The target was a DUF2141 domain-containing protein from Salibacter.

Target sequence: MVKFSNFLLLSIFSFALFGFQTGSRCDLTVKFPQLENLEGKILIKLLNEDEELVDRAIVNVKRGVPQYTFMKLKAGSYAVVAFQDLNGNKDIDKGFFGQPTEPYGFSNNVRGTFGPPSFEKQLFTLSGNKVIEVILD

Starting minibinder sequence: EEEEEEEEGLSEEQKAYVKELRYLVEKANKAVKNDAEIFIFYANAFKKLYKKAEKKFNKKDAPKLFKLMKKFRKIMRWLGFLKYFQKNQ

Predicted starting complex, target first:
Amino acid sequence: MVKFSNFLLLSIFSFALFGFQTGSRCDLTVKFPQLENLEGKILIKLLNEDEELVDRAIVNVKRGVPQYTFMKLKAGSYAVVAFQDLNGNKDIDKGFFGQPTEPYGFSNNVRGTFGPPSFEKQLFTLSGNKVIEVILD
Amino acid sequence: EEEEEEEEGLSEEQKAYVKELRYLVEKANKAVKNDAEIFIFYANAFKKLYKKAEKKFNKKDAPKLFKLMKKFRKIMRWLGFLKYFQKNQ
């Protein structure tokens, strides 16, 4: 009776610890649907709730919906910022009126009227594996 | 020359707004790479003038003006994004 109860308590404790540890590490998949131009690369930054860089990625644009998965993230609040580098040229002083602006976006698909939206509007909660879509425009 | 073609059909007052908005974008663009304080100054000046133009003119009565204003705003938004994106190295 007592040994069985102790075994059951240890089993529940081990299961709870394992489940908590699993629940605290999450994969975040970011998809970029509806690209108007299927060329170049997408540069992605992942920021934590303190606006600090957590990770970054570069995705080649090919047929289909480009995507990237950030693995084993701690549960918490994050923001994603991305743009499509159409020609590999990050230098904006070429062709002020002749070089097109490049498509960009933020998590939650928020935008500012004259610049970036406030960071608070970009934040989302990651508490399990999650898929988000970011529209680059 | 290209500026004259884009401004064809605008009133003299509308041309003045376009000229000043363009100037502010050009100044912000030159500063975006190397001088954040100067960039912010011209970006804020652009925002103020853009809002003033929105209050002064009606989009339905001035479609060409608003098309040009939106073109400049798109460039300013991109410059602001690029500055933001590079901030977190």
């Amino acid at each position: 009776m007592v040994k069985f109860s102790n075994f059951l308590l240890l089993s529940i404790f081990s299961f709870a610890l394992f489940g908590f540890q699993t629940g605290s590490r999450c994969d975040l998949t970011v998809k970029f649907p509806q690209l108007e131009n299927l060329e170049g690369k997408i540069l992605i930054k992942l920021l934590n709730e303190d606006e600090e860089l957590v990770d970054r990625a570069i995705v080649n644009v090919k047929r289909g919906v480009p995507q990237y998965t950030f693995m084993k993230l701690k549960a918490g609040s994050y923001a994603v910022v991305a743009f499509q580098d159409l020609n590999g040229n990050k230098d904006i002083d070429k062709g002020f009126f002749g070089q097109p602006t490049e498509p960009y976006g933020f998590s939650n698909n928020v935008r500012g009227t004259f610049g970036p939206p406030s960071f608070e509007k970009q934040l989302f909660t990651l508490s399990g594996n999650k898929v988000i879509e970011v529209i680059l425009d | 020359e290209e500026e004259e073609e884009e401004e064809e059909g605008l009133s003299e007052e509308q041309k003045a707004y376009v000229k000043e908005l363009r100037y502010l974008v050009e100044k912000a663009n030159k500063a975006v790479k190397n001088d954040a304080e100067i960039f912010i100054f011209y970006a804020n000046a652009f925002k103020k003038l853009y809002k003033k133009a929105e209050k002064k003119f009606n989009k339905k009565d001035a479609p060409k003006l608003f098309k040009l204003m939106k073109k400049f705003r798109k460039i300013m938004r991109w410059l602001g994004f690029l500055k933001y994106f590079q901030k977190n190295q």

All structures and binding effects described here were predicted computationally and should not be taken as experimental results.

The first step was W78Q, in the binder's fourth helix, where W78 lay against target residues F83, T101, E102 and Y104. The change was predicted to decrease affinity sharply relative to the starting design, which remained the running best. The variant could not be placed on the target with confidence. Glutamine, being smaller and polar, presumably could not cover the partly aromatic surface that the indole ring had occupied.

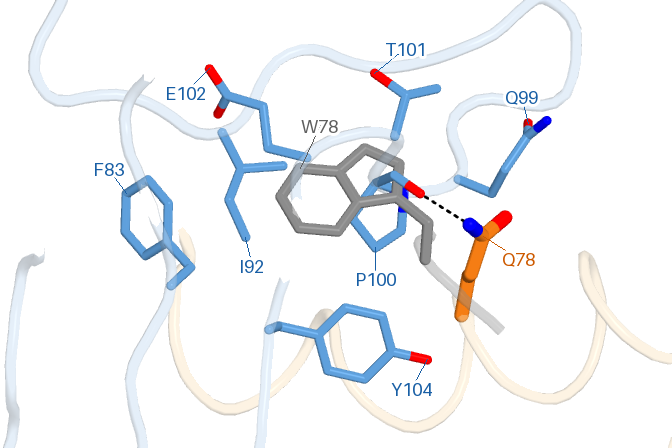
W78Q is shown near target F83, T101, E102 and Y104, with the old side chain gray, the new one orange and target residues blue, as in all close-ups. Each close-up shows one of several predicted models, with close polar atoms joined by dashes; the text counts only contacts that most of the models share.

The next step, F85L, lay two turns along the same helix. Binder F85 rested on target strand residues L43, K45, V81 and F83, and its backbone hydrogen-bonded to K45. The predictions suggested that F85L would make the binder far less potent than the running best, and it was dropped. No reliable binding mode emerged. Leucine preserved hydrophobicity, so the site probably needed the breadth of an aromatic ring.

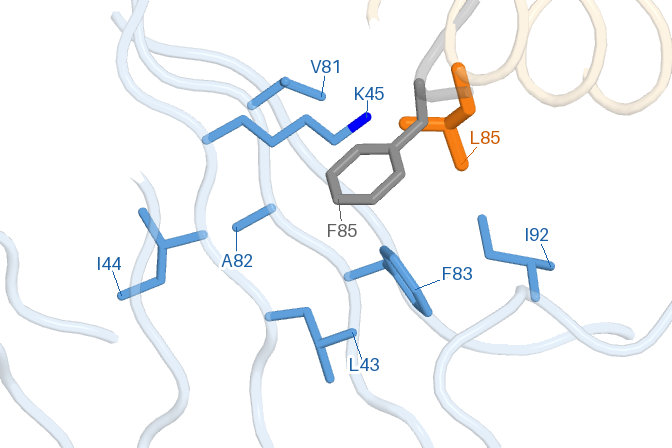
F85L is shown with target residues L43, K45, V81 and F83.

F81M altered the binder residue between those two on the helix face, where F81 contacted target V81, F83, Y104 and F106. The variant was predicted to bind much more weakly than the running best and was discarded. Its position on the target was uncertain. A flexible thioether chain was probably a poor substitute for a rigid, flat ring in such aromatic surroundings.

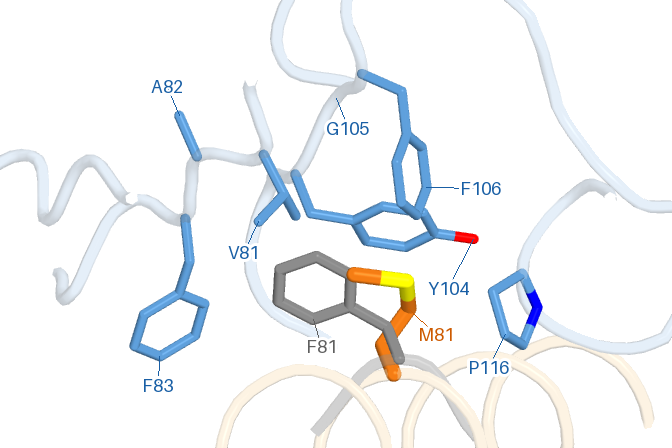
F81M is shown among target V81, F83, Y104 and F106.

F81L put a branched aliphatic side chain in place of the same binder ring, again facing target V81, F83, Y104 and F106. For predicted binding, it was strongly detrimental and was not kept. Here too, no dependable complex was obtained. Together with the methionine result, this suggested that nonpolar character alone did not satisfy the site.

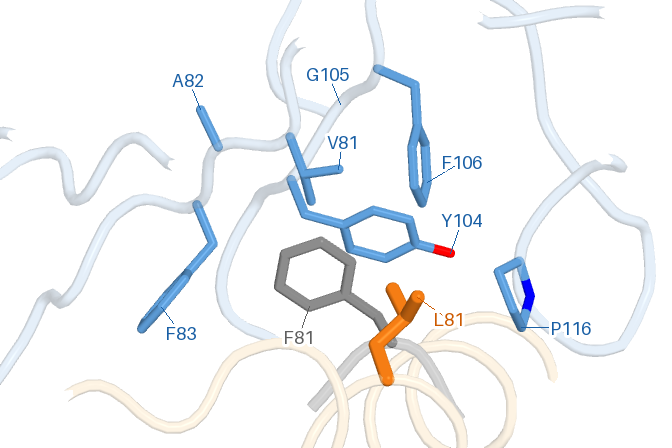
F81L is shown beside target V81, F83, Y104 and F106.

F81W offered that group of target residues a larger aromatic side chain than the binder's phenylalanine. Against the running best, the variant lost heavily on predicted affinity and was set aside. It also lacked a trustworthy bound arrangement. Aromaticity was thus not enough either: the indole may have been too bulky, and the site appeared to select for the particular size and shape of phenylalanine.

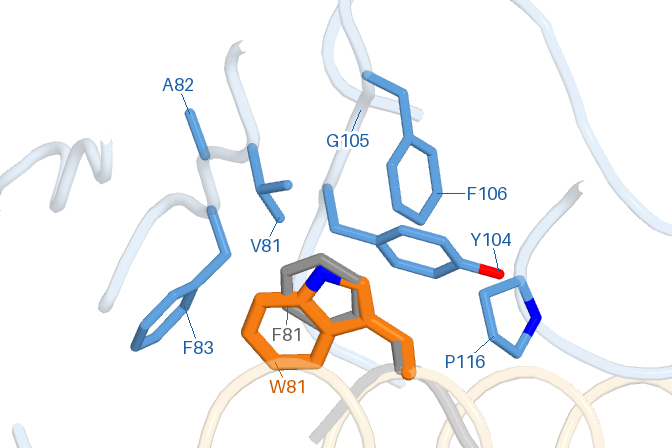
F81W is shown with target V81, F83, Y104 and F106 around it.

The following step combined F81R with Q89Y. Binder F81 sat in the aromatic site just described, while Q89, the C-terminal residue, made a backbone hydrogen bond to target R56. Relative to the running best, the pair was expected to bind far worse, and neither mutation was retained. The variant had no well-defined placement. Burying a charge among nonpolar residues was a plausible cause, consistent with the other replacements of F81, but the effect of Q89Y could not be separated.

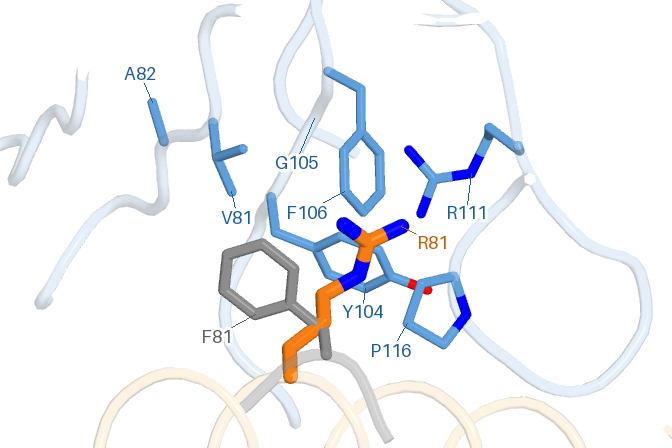
F81R is shown near target V81, Y104, F106 and R111, with the variant superimposed on the earlier design's pose.

E7L changed a glutamate in the binder's acidic first helix that had no persistent contact with the target. The mutation did not appreciably alter predicted affinity, and the running best stood. Leucine made no lasting contact either, so the extra hydrophobic surface apparently had nothing on the target to cover.

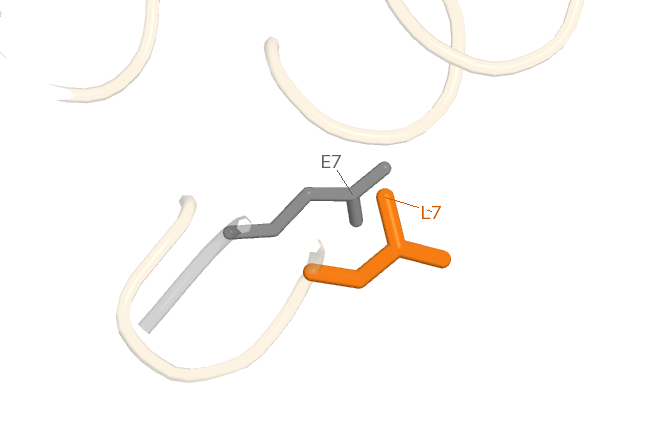
E7L is shown alone, as no target residue lies close enough to be drawn.

R77L and F85W were then introduced together in the fourth helix. Binder R77 lay against target loop residues T113 and F114 and hydrogen-bonded to the T113 backbone, while F85 covered target L43, K45, V81 and F83. The pair was predicted to make the binder more potent, and the variant became the running best. L77 stayed against T113 and F114 and also reached target G115, while binder R73 took over the hydrogen bond to the T113 backbone. W85 preserved the phenylalanine's contacts, including the backbone bond, and added target I44. A broader ring on the strands would fit the earlier loss with F85L, and leucine may have sat more snugly against the loop, but neither mutation was tested alone.

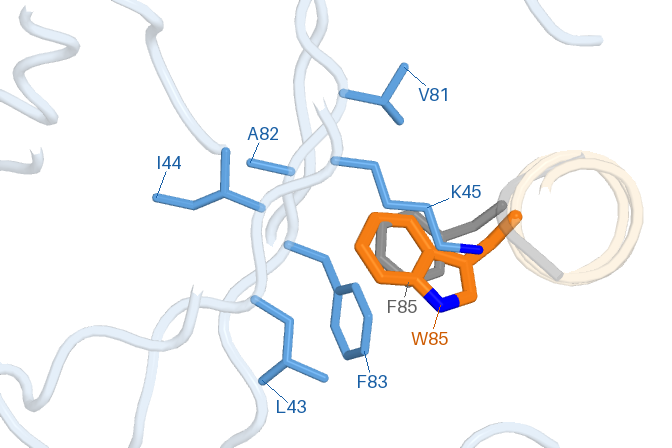
F85W is shown against target L43, I44, K45, V81 and F83.

F72Y added a hydroxyl group to a fourth-helix binder residue that, in the running best, touched target F97. The variant and the running best were predicted to bind about equally, so F72 stayed. Tyrosine had no consistent contact with the target, which suggested that the interaction with F97 had contributed little.

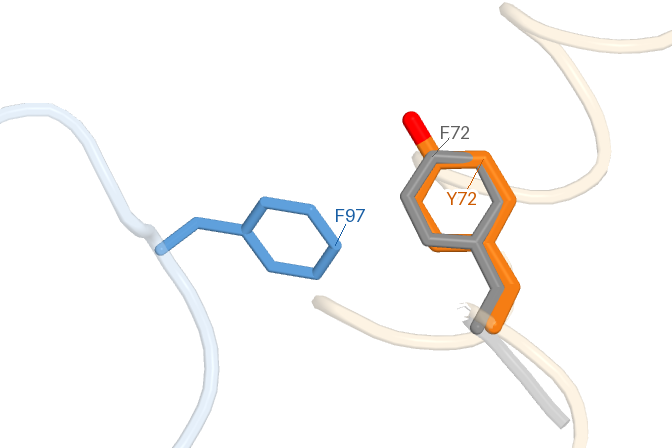
F72Y is shown next to target F97.

N88I lay in the binder's C-terminal tail. N88 touched target L47, hydrogen-bonded to the backbone of target E51, and used its own backbone to bond to target K45. The mutation was beneficial for predicted binding and was carried forward into a new running best. I88 kept the backbone bond to K45 and nestled against K45, L47 and L53. Elsewhere, binder R22 came to rest on target F96, and binder Y84 on target E51. The bond from position 88 to E51 disappeared, as did the hydrogen bond from binder Y84 to target Q122 and the salt bridge from binder K87 to E51. Covering the target's leucines with a nonpolar side chain probably outweighed these polar interactions, which may have been worth little in competition with water.

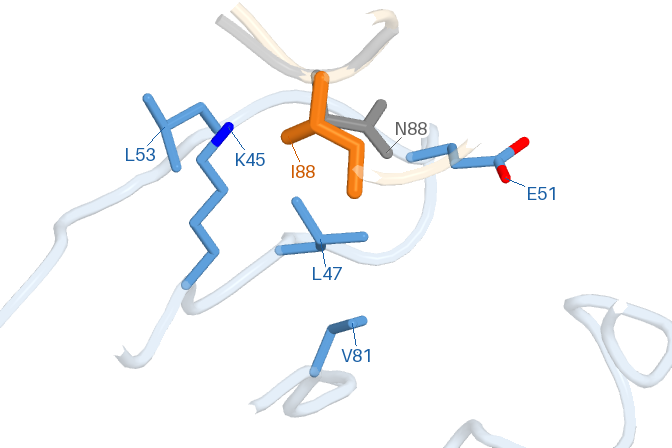
N88I is shown with target K45, L47, E51 and L53.

The next step paired E2S with W78Q. Binder E2 only grazed target F97, whereas W78 still lay on target F83, T101, E102 and Y104. Against the running best, the variant lost by a wide margin on predicted affinity and was rejected. No credible bound structure resulted. Since W78Q alone had behaved the same way, it was the likely cause, and the mutations gained in between did not appear to compensate for the missing tryptophan.

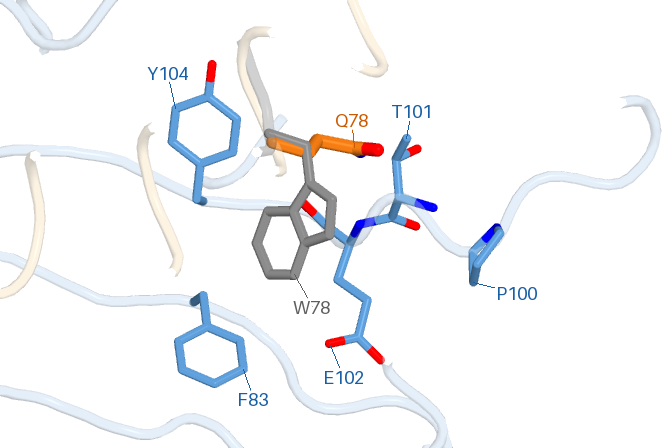
W78Q is shown near target F83, T101, E102 and Y104, with the variant overlaid on the earlier design's pose.

R73L and L77Q changed binder residues on adjacent turns of the fourth helix. R73 hydrogen-bonded to the backbone of target T113 and touched F114, while L77 contacted target T113, F114 and G115. Relative to the running best, the variant was expected to bind about the same, and it was not adopted. L73 remained against F114, Q77 supplied the hydrogen bond to T113, and binder F72 touched target F97. The two positions had in effect traded roles, suggesting that the loop accepted a hydrogen-bond donor and a nonpolar partner in either order.

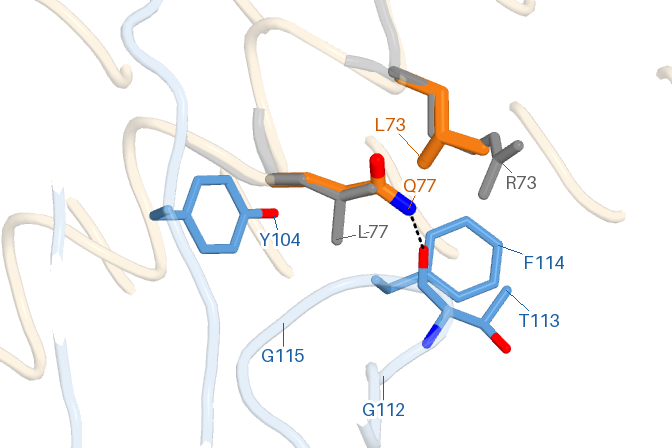
R73L and L77Q are shown alongside target T113, F114 and G115.

K51Y, in the binder's third helix, was tested with L77V. K51 lay against target F114, and L77 spanned target T113 to G115. Together the changes decreased predicted affinity, and the running best was unchanged. Y51 still contacted F114, but V77 touched only F114, no longer reaching T113 or G115. Binder W78 also lost contact with target F83, while binder W85 gained target A82. Valine is short and poorly suited to helices, which may have loosened the fit, although the tyrosine could also have been responsible.

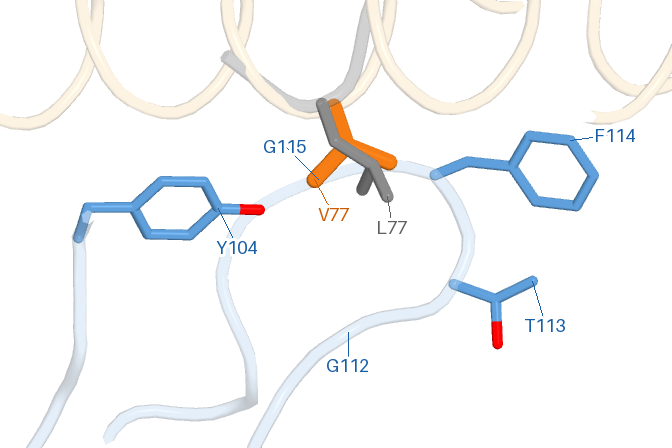
L77V is shown with target T113, F114 and G115.

Y50D replaced a third-helix aromatic residue of the binder that leaned on target F114. The mutation was predicted to leave the binder less potent than the running best and was not kept. D50 scarcely reached F114. Binder K51 and R73 also lost contact with it, and binder L77 with target G115, although binder M76 now met F114. The tyrosine probably formed part of a cradle for this target ring that a short, charged side chain could not maintain.

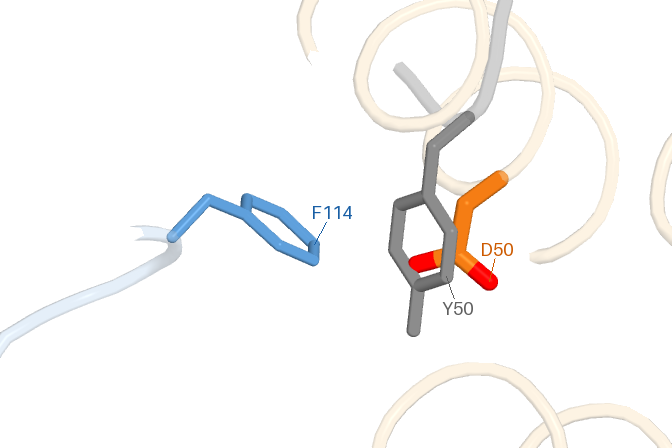
Y50D is shown beside target F114.

E3T changed another first-helix glutamate of the binder with no stable target contact. The variant was predicted to bind about as tightly as the running best, which was retained. Threonine likewise stayed out of the interface, in keeping with the indifference seen for E7L.

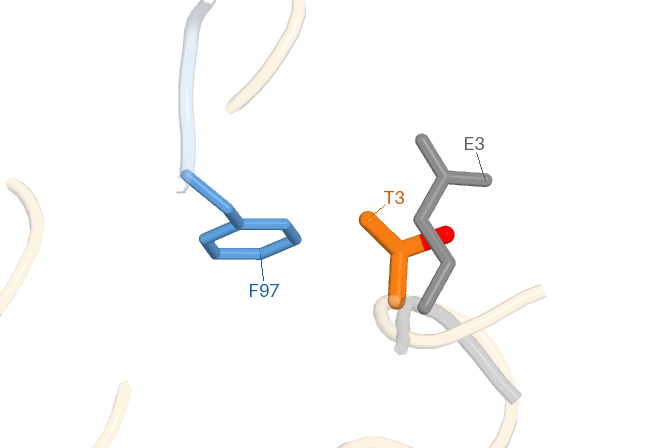
E3T is shown with target F97 nearby.

N29M lay in the binder's second helix, where N29 only brushed target I92. For predicted binding, the mutation was essentially neutral, and it was not carried forward. M29 did rest against target F96, but this loop contact may have been too exposed to add much.

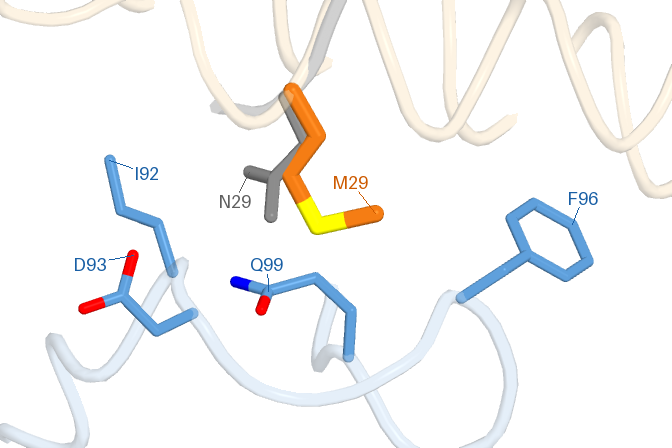
N29M is shown near target I92, D93 and F96.

N29L was then combined with N58D. Binder N29 had its marginal contact with target I92, and N58, in a binder loop, had no regular contact. Against the running best, the variant roughly tied on predicted affinity and was passed over. L29 contacted target F97, D58 stayed clear of the target, and binder R22, V25 and E26 all lost contact with target F96. The new contact may have offset those losses, or none of these interactions carried much weight.

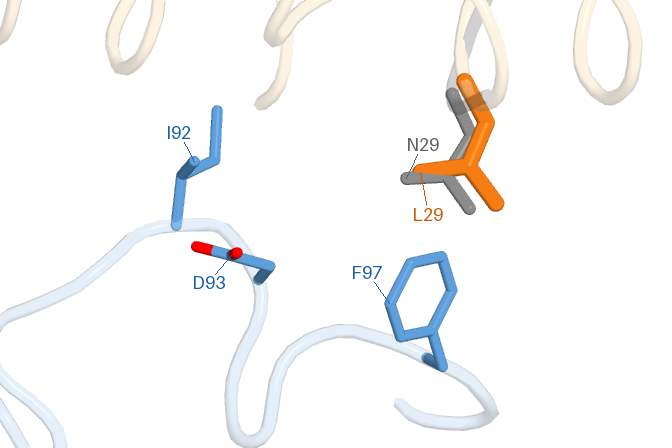
N29L is shown with target I92, D93 and F97.

E26M and K71E were made together. Binder E26, in the second helix, lay against target F96, and binder K71, in the fourth, made only glancing contact with target F97. Relative to the running best, the variant was expected to bind similarly, and it was not taken up. Neither new residue engaged the target consistently, and binder V25 also lost F96. With no new contact to compensate, this again suggested that F96 and F97 were peripheral.

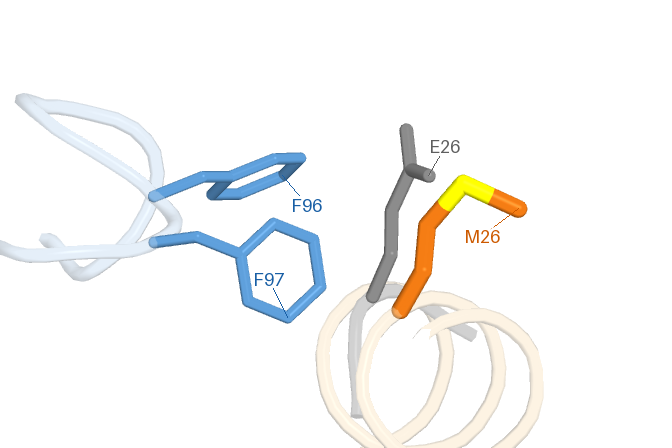
E26M is shown near target F96 and F97.

The best design overall carried R77L, F85W and N88I. It was predicted to bind far better than the starting design, with a confidently modelled interface.

Final sequence: EEEEEEEEGLSEEQKAYVKELRYLVEKANKAVKNDAEIFIFYANAFKKLYKKAEKKFNKKDAPKLFKLMKKFRKIMLWLGFLKYWQKIQ

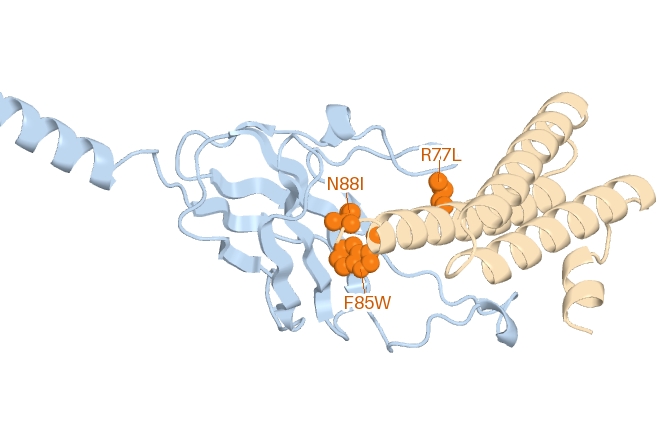
The whole final complex is shown with the target pale blue, the binder pale orange and the side chains that differ from the start as orange spheres.

For this target, the predictions favored a row of aromatic side chains along the binder's fourth helix: tryptophan at 78 over target F83, T101, E102 and Y104; phenylalanine at 81 among target V81, F83, Y104 and F106; and a large ring at 85 on the target strands, with tryptophan in the best design. Binder Y84 lay alongside, on target E51, V81, F106 and P116, but was never varied. At 88, nonpolar isoleucine against target L47 and L53 was preferred to asparagine, even at the cost of polar interactions.

Around target F114, the predictions favored keeping binder Y50, with a leucine and a hydrogen-bond donor to the target T113 backbone at binder positions 73 and 77, in either order. They argued against glutamine at 78, leucine at 85, aspartate at 50, every tested replacement of F81, and the combination of K51Y with L77V. Changes in the binder's first helix, or in its contacts with target F96 and F97, offered no clear predicted gain.